Designing an antibody Fv against a Cellulosilyticum thioesterase superfamily protein

The target is a thioesterase superfamily protein from Cellulosilyticum, possibly just one domain of it. The site spans several strands and neighbouring loops. All structures and effects reported here come from computation, not measurement.

Target: MIKSNLLSRVETMQFVLPEHLNGMGNMHGGEIMKLMDNTAGLVFVRHAEGNAVTAAVNDLKMIKPIPAKSVVRCVGELIETGRTSMKVCVQVFIEDVQTGSTTLASEGLFIGVAVDQAGKPREVAKVKIEKTA

Starting Fv: VH: EVQLVESGGGLVQPGGSLRLSCAASGFTFKYEEMTWVRQAPGKGLEWVSVIDIASLAYYADSVKGRFTISRHNSKNTLFLQMNSLRAEDTAVYYCARDKGNDGIDVWGQGTTVTVSS VL: DIQMTQSPSSLSASVGDRVTITCRASQSISIDLNWYQQKPGKAPKLLIFAASRLQTGAPSRFSGSGSGTDFTLTISSLQPEDFATYYCQQNYGHSTTTFGQGTKLEIK

Computed backbone of the complex, before any changes:
Amino acid sequence: MIKSNLLSRVETMQFVLPEHLNGMGNMHGGEIMKLMDNTAGLVFVRHAEGNAVTAAVNDLKMIKPIPAKSVVRCVGELIETGRTSMKVCVQVFIEDVQTGSTTLASEGLFIGVAVDQAGKPREVAKVKIEKTA
Amino acid sequence: EVQLVESGGGLVQPGGSLRLSCAASGFTFKYEEMTWVRQAPGKGLEWVSVIDIASLAYYADSVKGRFTISRHNSKNTLFLQMNSLRAEDTAVYYCARDKGNDGIDVWGQGTTVTVSS
Amino acid sequence: DIQMTQSPSSLSASVGDRVTITCRASQSISIDLNWYQQKPGKAPKLLIFAASRLQTGAPSRFSGSGSGTDFTLTISSLQPEDFATYYCQQNYGHSTTTFGQGTKLEIK
């Protein structure tokens, strides 16, 4: 079974609100991680068409601070499937509300395993990598 | 740098056993699928076995019941236990990383198994 | 089991030639076909995956095409280092994978 990555691709957006900030006035690393993990989780369940668990996060990079009053765009894309596993590249972009420009702020590789109702690993469709038009 | 180094090949009599090892470095071993591919002298490539990140194992029909693939994730090591060896198992055995939709992207140098009286 | 048949089994060509190698699957495998190069005494090396995607570090003179049952590897201008054996591999199923029998490319 083959399934396009475009069917599972997720893009979420949110405001950076005061409750998201650290003491330096930037988005807290924990809030960034939560946003990224939720985005990856949506990609997992859309591709697997069922339950999945996050097994690991690899190569997490906090590239730029995310300042107050930003809009963040979080993009999750499935880049690789194993027999039961899914690897999702998650990127967080800062959008400047005055100019509309975007800048990569964070990225990471999220690894999930599809599971059945009993929590046992199950197979997923093989991903077909397609680009957005 | 990603490397795979096989060891444990040698000469063995028919009916004997041999255990191959593969040391992995330069990547997070436990989150990659790993495979064995063999090549008999003068012949083409033959897939042998694969183990996924959940340790589910799959085998070619020619080795099923005789070979067991396993992994020791904390030691970054892949194994192939070969029992009830036959002359047709004579081959170079390659350890390799299977990237699923992206193919088998990293191969070791191979280790030679010779099954002969 | 999905059987992979390569054609030709061997061929001779000169530096600068355009070379085409074909691979046929016994049933549709969509685009789940990879190409490997192997030189004598060396491990195979991935060239093409997903029928047409060039592996990082592989020379741009290599290209792949096809879907379904018929696939082609093309070398646009043969170089001295391209004399090797080439294998296709189907990666369609979850439980098994198969290689073609190989195509040996020799210098004329």
């Amino acid at each position: 079974m083959i399934k396009s990555n475009l069917l599972s691709r997720v893009e979420t957006m949110q405001f950076v609100l005061p409750e998201h900030l650290n003491g330096m006035g930037n988005m807290h690393g924990g809030e960034i991680m939560k946003l990224m993990d939720n985005t990856a989780g949506l990609v997992f369940v859309r591709h697997a068409e069922g339950n999945a668990v996050t097994a690991a996060v690899n190569d997490l990079k906090m590239i730029k601070p995310i300042p107050a009053k930003s809009v963040v765009r979080c993009v999750g894309e499935l880049i690789e499937t194993g027999r039961t596993s899914m690897k999702v590249c998650v990127q967080v972009f800062i959008e400047d509300v005055q100019t509309g420009s975007t800048t990569l702020a964070s990225e990471g590789l999220f690894i999930g395993v599809a599971v059945d109702q009993a929590g046992k690993p199950r197979e997923v469709a093989k991903v077909k990598i397609e680009k957005t038009a | 740098e990603v490397q795979l180094v096989e060891s444990g090949g040698g000469l063995v009599q028919p009916g004997g056993s041999l255990r191959l090892s593969c040391a992995a470095s330069g990547f997070t071993f436990k989150y990659e699928e790993m495979t064995w591919v063999r090549q008999a002298p003068g012949k083409g490539l033959e897939w042998v076995s694969v183990i996924d990140i959940a340790s589910l194992a799959y085998y070619a029909d020619s080795v099923k019941g005789r070979f067991t693939i396993s992994r020791h994730n904390s030691k970054n090591t892949l194994f192939l236990q070969m029992n009830s060896l036959r002359a047709e198992d004579t081959a170079v055995y390659y350890c390799a990383r299977d990237k699923g939709n992206d193919g088998i992207d990293v191969w070791g140098q191979g280790t030679t198994v010779t099954v002969s009286s | 089991d999905i059987q992979m048949t390569q054609s030709p089994s061997s061929l001779s060509a000169s530096v600068g030639d355009r070379v085409t190698i074909t691979c046929r699957a016994s049933q549709s495998i969509s685009i789940d076909l990879n190409w490997y190069q192997q030189k004598p005494g060396k491990a195979p090396k991935l060239l093409i995956f997903a029928a047409s995607r060039l592996q990082t570090g592989a020379p741009s003179r290599f290209s792949g095409s096809g879907s379904g049952t018929d696939f082609t590897l093309t070398i646009s201008s043969l170089q001295p280092e391209d004399f090797a054996t080439y294998y296709c591999q189907q990666n369609y199923g979850h439980s098994t994978t198969t290689f073609g029998q190989g195509t040996k490319l020799e210098i004329k």

Numbering runs sequentially along each chain. Residues labelled heavy-chain or light-chain are the binder's; all others are the target's. Each variant is compared with the template, the best design so far.

1. Heavy-chain Glu32 and Glu33 form salt bridges with Lys87 and Arg83 respectively, and light-chain His94 lies against Arg83 and Glu123. Does heavy-chain p.Glu32Gln/p.Glu33Ala with light-chain p.His94Gly improve complementarity? Prediction: No, binding worsens sharply, and no reliable pose emerges. Removing acids opposite basic residues is a plausible cause, though glycine also gives up a ring's packing.

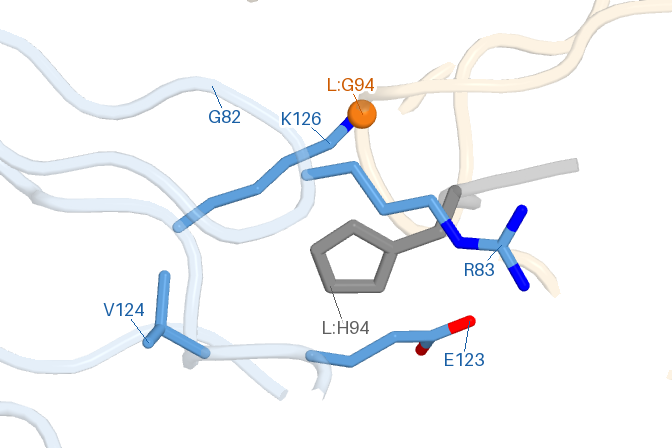
Light-chain p.His94Gly near Arg83 and Glu123, with old side chains gray, new ones orange and target residues blue. The close-ups each come from a single predicted structure, whose polar contacts are dashed; the discussion ignores those that don't recur across predictions.

2. Heavy-chain Ala54 touches Pro121, while heavy-chain Asn101 hydrogen-bonds to the Ile79 and Thr81 backbone. How would affinity compare after heavy-chain p.Ala54Ile/p.Asn101Met? Prediction: Much lower than the template's. The model cannot place the Fv confidently. Methionine lacks the amide for those bonds, and isoleucine may crowd Pro121.

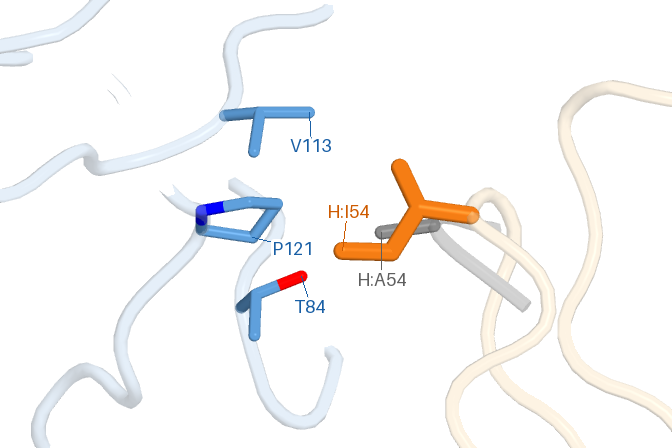
Heavy-chain p.Ala54Ile, overlaid on the template's pose, with Thr84, Val113 and Pro121.

3. Heavy-chain Ile53 rests on Ser85 and Val113, heavy-chain Asn101 bonds to target backbone, and light-chain Asp32 grazes Ile2 and Lys126. Is heavy-chain p.Ile53Met/p.Asn101Trp with light-chain p.Asp32Tyr worth making? Prediction: Probably not; binding falls steeply. The docking is uncertain, perhaps because the larger side chains cannot all fit.

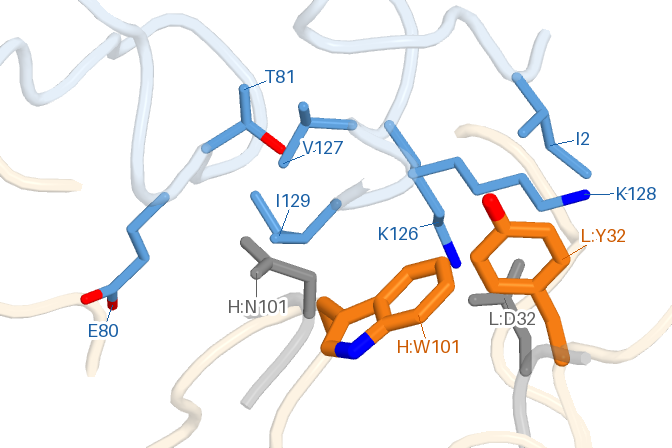
Heavy-chain p.Asn101Trp and light-chain p.Asp32Tyr with Ile2, Thr81 and Lys126.

4. Heavy-chain Val50 contacts Arg83, heavy-chain Lys99 pairs with Glu80, and light-chain Asp32 skims Lys126. Is binding stronger or weaker with heavy-chain p.Val50Gln/p.Lys99His and light-chain p.Asp32Pro? Prediction: Far weaker, with no dependable arrangement. Mostly neutral histidine is probably a poor partner for Glu80, and proline could distort its loop.

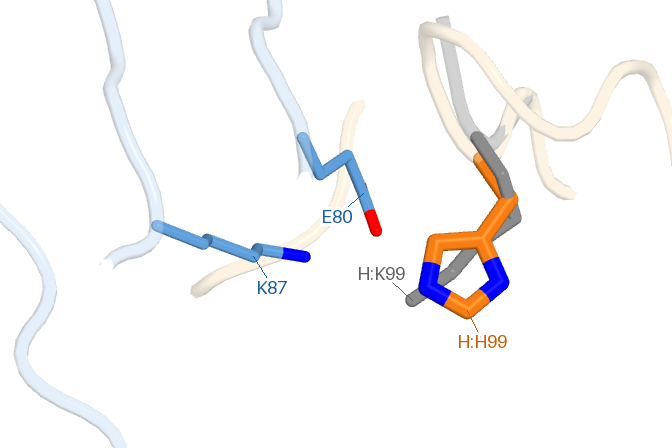
Heavy-chain p.Lys99His, overlaid on the template's pose, with Glu80 and Lys87.

5. Heavy-chain Asp98 and Lys99 form salt bridges with Arg83 and Glu80 respectively; light-chain Tyr92 leans on Ile2. Does heavy-chain p.Asp98Leu/p.Lys99Phe with light-chain p.Tyr92Asp improve the fit? Prediction: No, binding worsens. The leucine, phenylalanine and aspartate only brush Arg83, Glu80 and Met1 respectively. The lost charge pairing probably outweighs new contacts elsewhere, such as heavy-chain Tyr31 against Asn58.

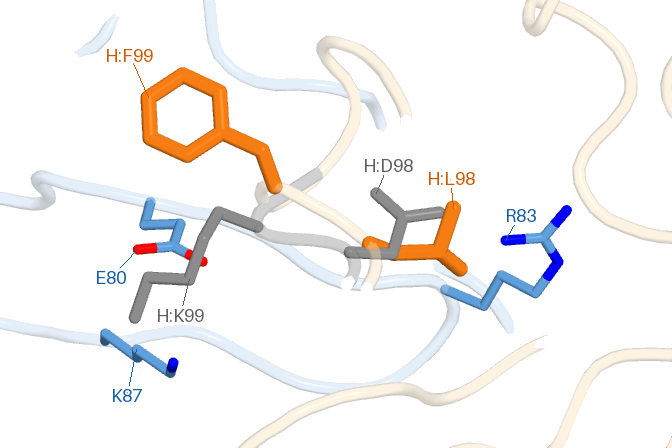
Heavy-chain p.Asp98Leu/p.Lys99Phe with Glu80, Arg83 and Lys87.

6. Heavy-chain Glu33 engages both the charge and the backbone of Arg83, and light-chain Asn91 makes a backbone hydrogen bond with Lys126. What happens to affinity with heavy-chain p.Glu33Tyr and light-chain p.Asn91Gln? Prediction: It is much lower, and the pose is unresolved. Losing the acid beside Arg83 seems the likelier cause, since glutamine keeps the backbone groups.

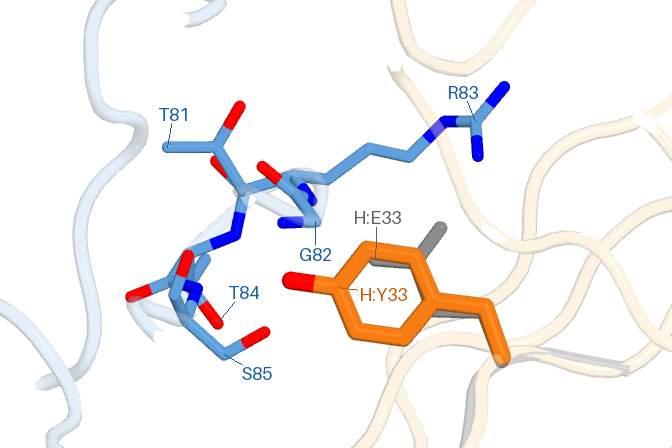
Heavy-chain p.Glu33Tyr, overlaid on the template's pose, with Gly82, Arg83 and Thr84.

7. Heavy-chain Ala54 meets Pro121, and light-chain Arg53 just reaches Ile129. Would heavy-chain p.Ala54Pro with light-chain p.Arg53Asp pay off? Prediction: Probably not; binding falls. The proline still meets Pro121, but heavy-chain Ile53 leaves Val113 and the aspartate finds no steady partner. Proline's rigidity may shift the loop.

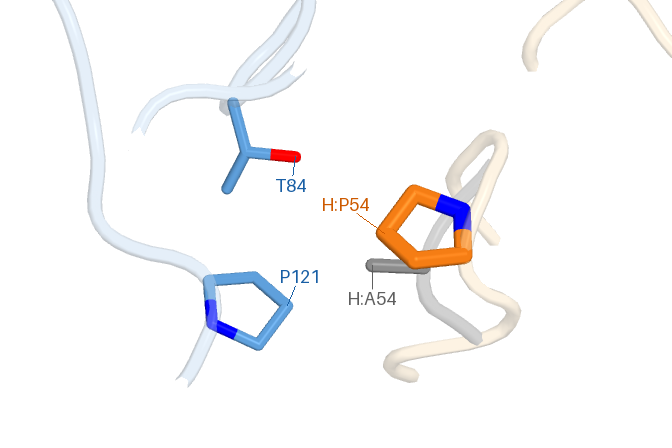
Heavy-chain p.Ala54Pro with Thr84 and Pro121.

8. Heavy-chain Thr28 grazes Asn58, and heavy-chain Glu33 pairs with Arg83. Does heavy-chain p.Thr28Asn/p.Glu33Gln bind more strongly or more weakly? Prediction: Much more weakly, without a trustworthy pose. Glutamine keeps glutamate's shape, which suggests that charge matters here, although the other substitution may contribute.

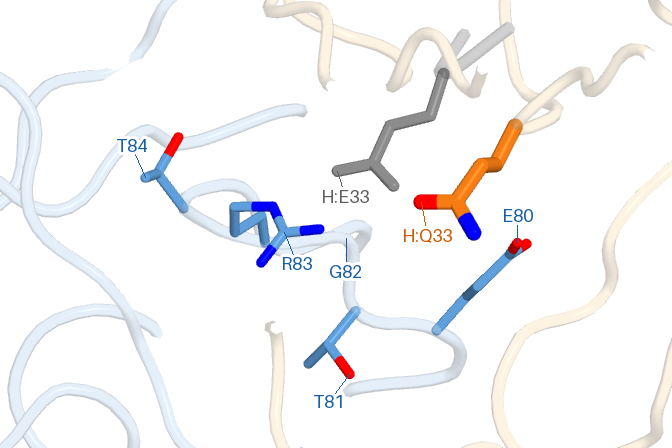
Heavy-chain p.Glu33Gln with Gly82, Arg83 and Thr84.

9. Heavy-chain Thr28 sits lightly against Asn58, and heavy-chain Ile53 covers Ser85 and Val113. Does heavy-chain p.Thr28Asn/p.Ile53Arg improve complementarity? Prediction: No, binding worsens greatly, leaving the placement uncertain. A long cation probably suits neither Val113 nor nearby Lys87, but p.Thr28Asn, shared with variant 8, could also be responsible.

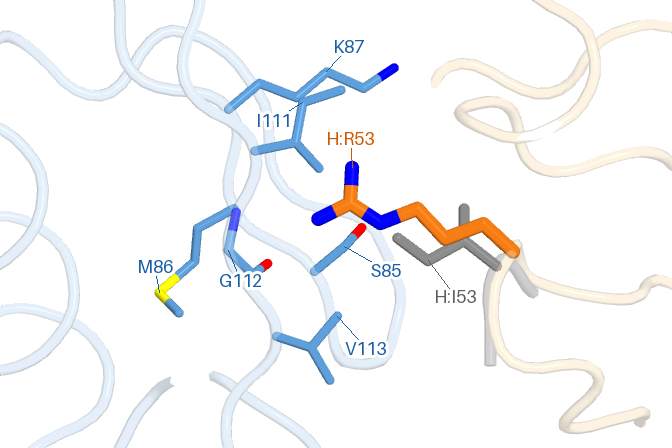
Heavy-chain p.Ile53Arg, overlaid on the template's pose, with Ser85, Lys87 and Val113.

10. Heavy-chain Glu32 pairs with Lys87 but lies near like-charged Glu80; heavy-chain Asn101 bonds to target backbone and touches Val127. How would heavy-chain p.Glu32Tyr/p.Asn101Arg compare? Prediction: Far lower affinity, with no convincing complex. Any relief of repulsion is apparently outweighed by losing the salt bridge, the compact amide, or both.

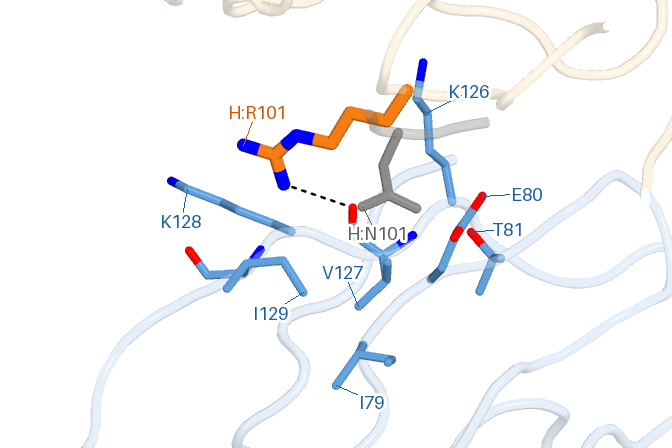
Heavy-chain p.Asn101Arg with Ile79, Thr81 and Val127.

11. Heavy-chain Ala54 adjoins Pro121, and heavy-chain Asn101 reaches the Ile79 and Thr81 backbone. Is heavy-chain p.Ala54Leu/p.Asn101Thr worthwhile? Prediction: Probably not; binding drops heavily and the model settles on no firm pose. Threonine may be too short for those bonds, or leucine too bulky.

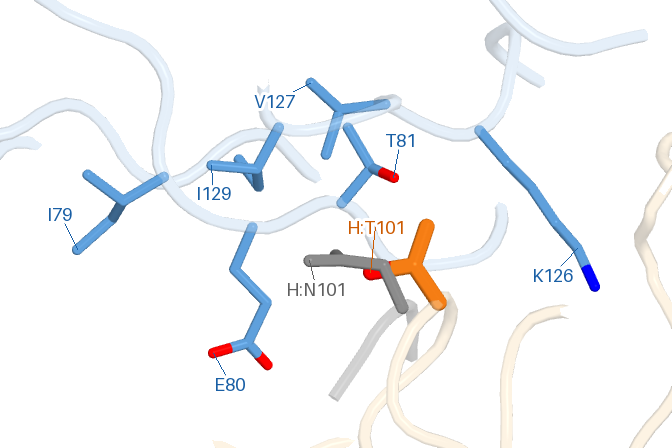
Heavy-chain p.Asn101Thr with Ile79, Thr81 and Val127.

12. Heavy-chain Tyr31 lies on Ala56 and Ile111 and hydrogen-bonds to the Ala55 backbone; heavy-chain Gly100 scarcely reaches Thr81. Is binding stronger or weaker with heavy-chain p.Tyr31Phe/p.Gly100Leu? Prediction: Stronger, and this variant becomes the template. Phenylalanine loses the Ala55 bond but keeps the packing and adds Asn58. Leucine settles against Gly82, Arg83 and Lys126, and light-chain Asp32 gains a salt bridge with Lys126. Filling the space beside glycine may explain the gain, though neither substitution is tried alone.

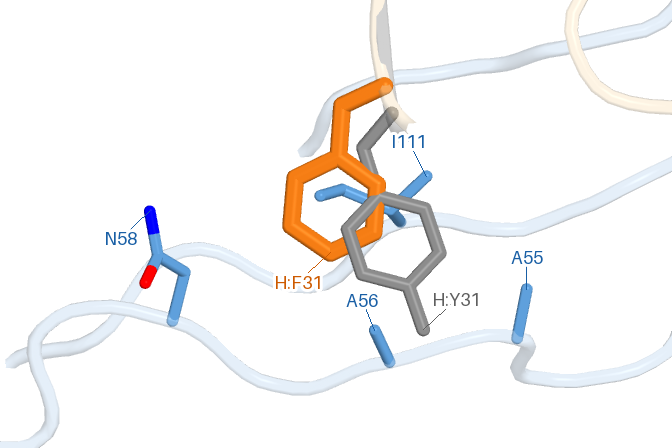
Heavy-chain p.Tyr31Phe with Ala55, Ala56, Asn58 and Ile111.

13. Heavy-chain Ile53 sits on Ser85 and Val113, while light-chain Gly93 brushes Lys126. Does heavy-chain p.Ile53Asn with light-chain p.Gly93Trp improve the fit? Prediction: No, binding worsens sharply and the orientation is in doubt. Asparagine likely gives up nonpolar packing, and tryptophan may not fit.

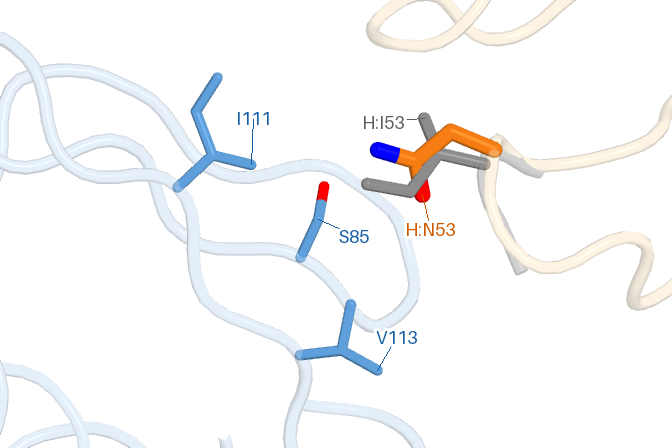
Heavy-chain p.Ile53Asn, overlaid on the template's pose, with Ser85, Ile111 and Val113.

14. Heavy-chain Lys99 pairs with Glu80 near like-charged Lys87, heavy-chain Asp102 has no steady contact, and light-chain His94 touches Arg83, Glu123 and Val124. How would affinity compare after heavy-chain p.Lys99Arg/p.Asp102Phe with light-chain p.His94Tyr? Prediction: Higher, so all three substitutions enter the template. Arginine keeps the salt bridge without the close approach to Lys87, and phenylalanine lies against Glu80. Tyrosine retains histidine's contacts and adds packing and a hydrogen bond to the Lys126 backbone. Preserved charge pairing and broader contact probably both help.

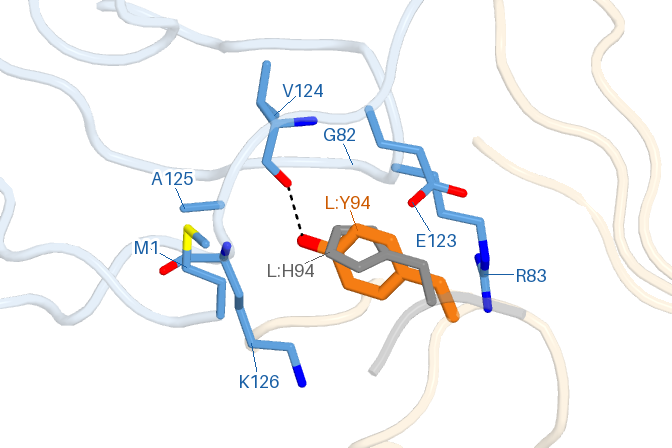
Light-chain p.His94Tyr with Arg83, Glu123, Val124 and Lys126.

15. Heavy-chain Leu56 grazes Thr84, and light-chain Thr96 has no consistent target contact. Is heavy-chain p.Leu56Val with light-chain p.Thr96Ser worth making? Prediction: Probably, yes; binding improves, and both are kept. Valine packs against Pro121, perhaps fitting better for being shorter. Serine makes no steady contact, so the contacts do not explain any part it plays.

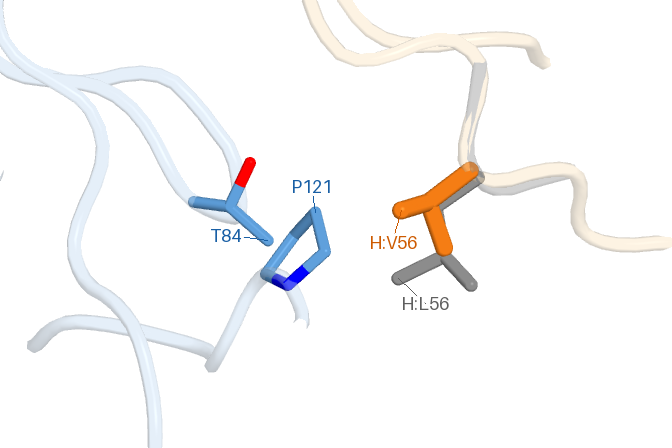
Heavy-chain p.Leu56Val with Thr84 and Pro121.

Variant 15 is the best overall, with a confidently modelled interface and far better predicted binding than the start. It carries heavy-chain p.Tyr31Phe/p.Leu56Val/p.Lys99Arg/p.Gly100Leu/p.Asp102Phe and light-chain p.His94Tyr/p.Thr96Ser.

Final Fv: VH: EVQLVESGGGLVQPGGSLRLSCAASGFTFKFEEMTWVRQAPGKGLEWVSVIDIASVAYYADSVKGRFTISRHNSKNTLFLQMNSLRAEDTAVYYCARDRLNFGIDVWGQGTTVTVSS VL: DIQMTQSPSSLSASVGDRVTITCRASQSISIDLNWYQQKPGKAPKLLIFAASRLQTGAPSRFSGSGSGTDFTLTISSLQPEDFATYYCQQNYGYSSTTFGQGTKLEIK

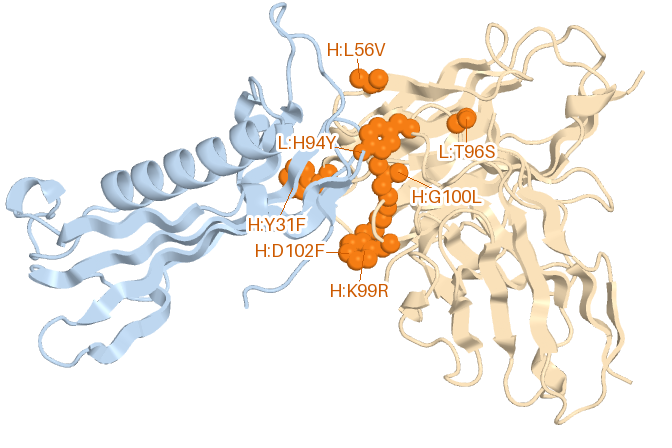
The final complex, with the target pale blue, the binder pale orange and side chains that differ from the start as orange spheres.

The predictions favor matching this target's charges and enclosing its Gly82–Thr84 loop. Arg83 is central, meeting acids at heavy-chain 33 and 98, tyrosines at heavy-chain 58 and light-chain 94, and leucine at heavy-chain 100. Lys87 and Lys126 suit acids at heavy-chain 32 and light-chain 32 respectively, while Glu80 suits a cation at heavy-chain 99. Asparagine at heavy-chain 101 supplies hydrogen bonds to target backbone. Ala56 and Ile111 take an aromatic ring at heavy-chain 31, and the Val113 and Pro121 patch takes compact nonpolar residues at heavy-chain 53, 54 and 56.

The predictions disfavor removing the salt bridges, replacing heavy-chain Ile53 or Asn101, and putting bulk or proline at heavy-chain 54. Because every variant combines substitutions, each single-position preference remains an inference.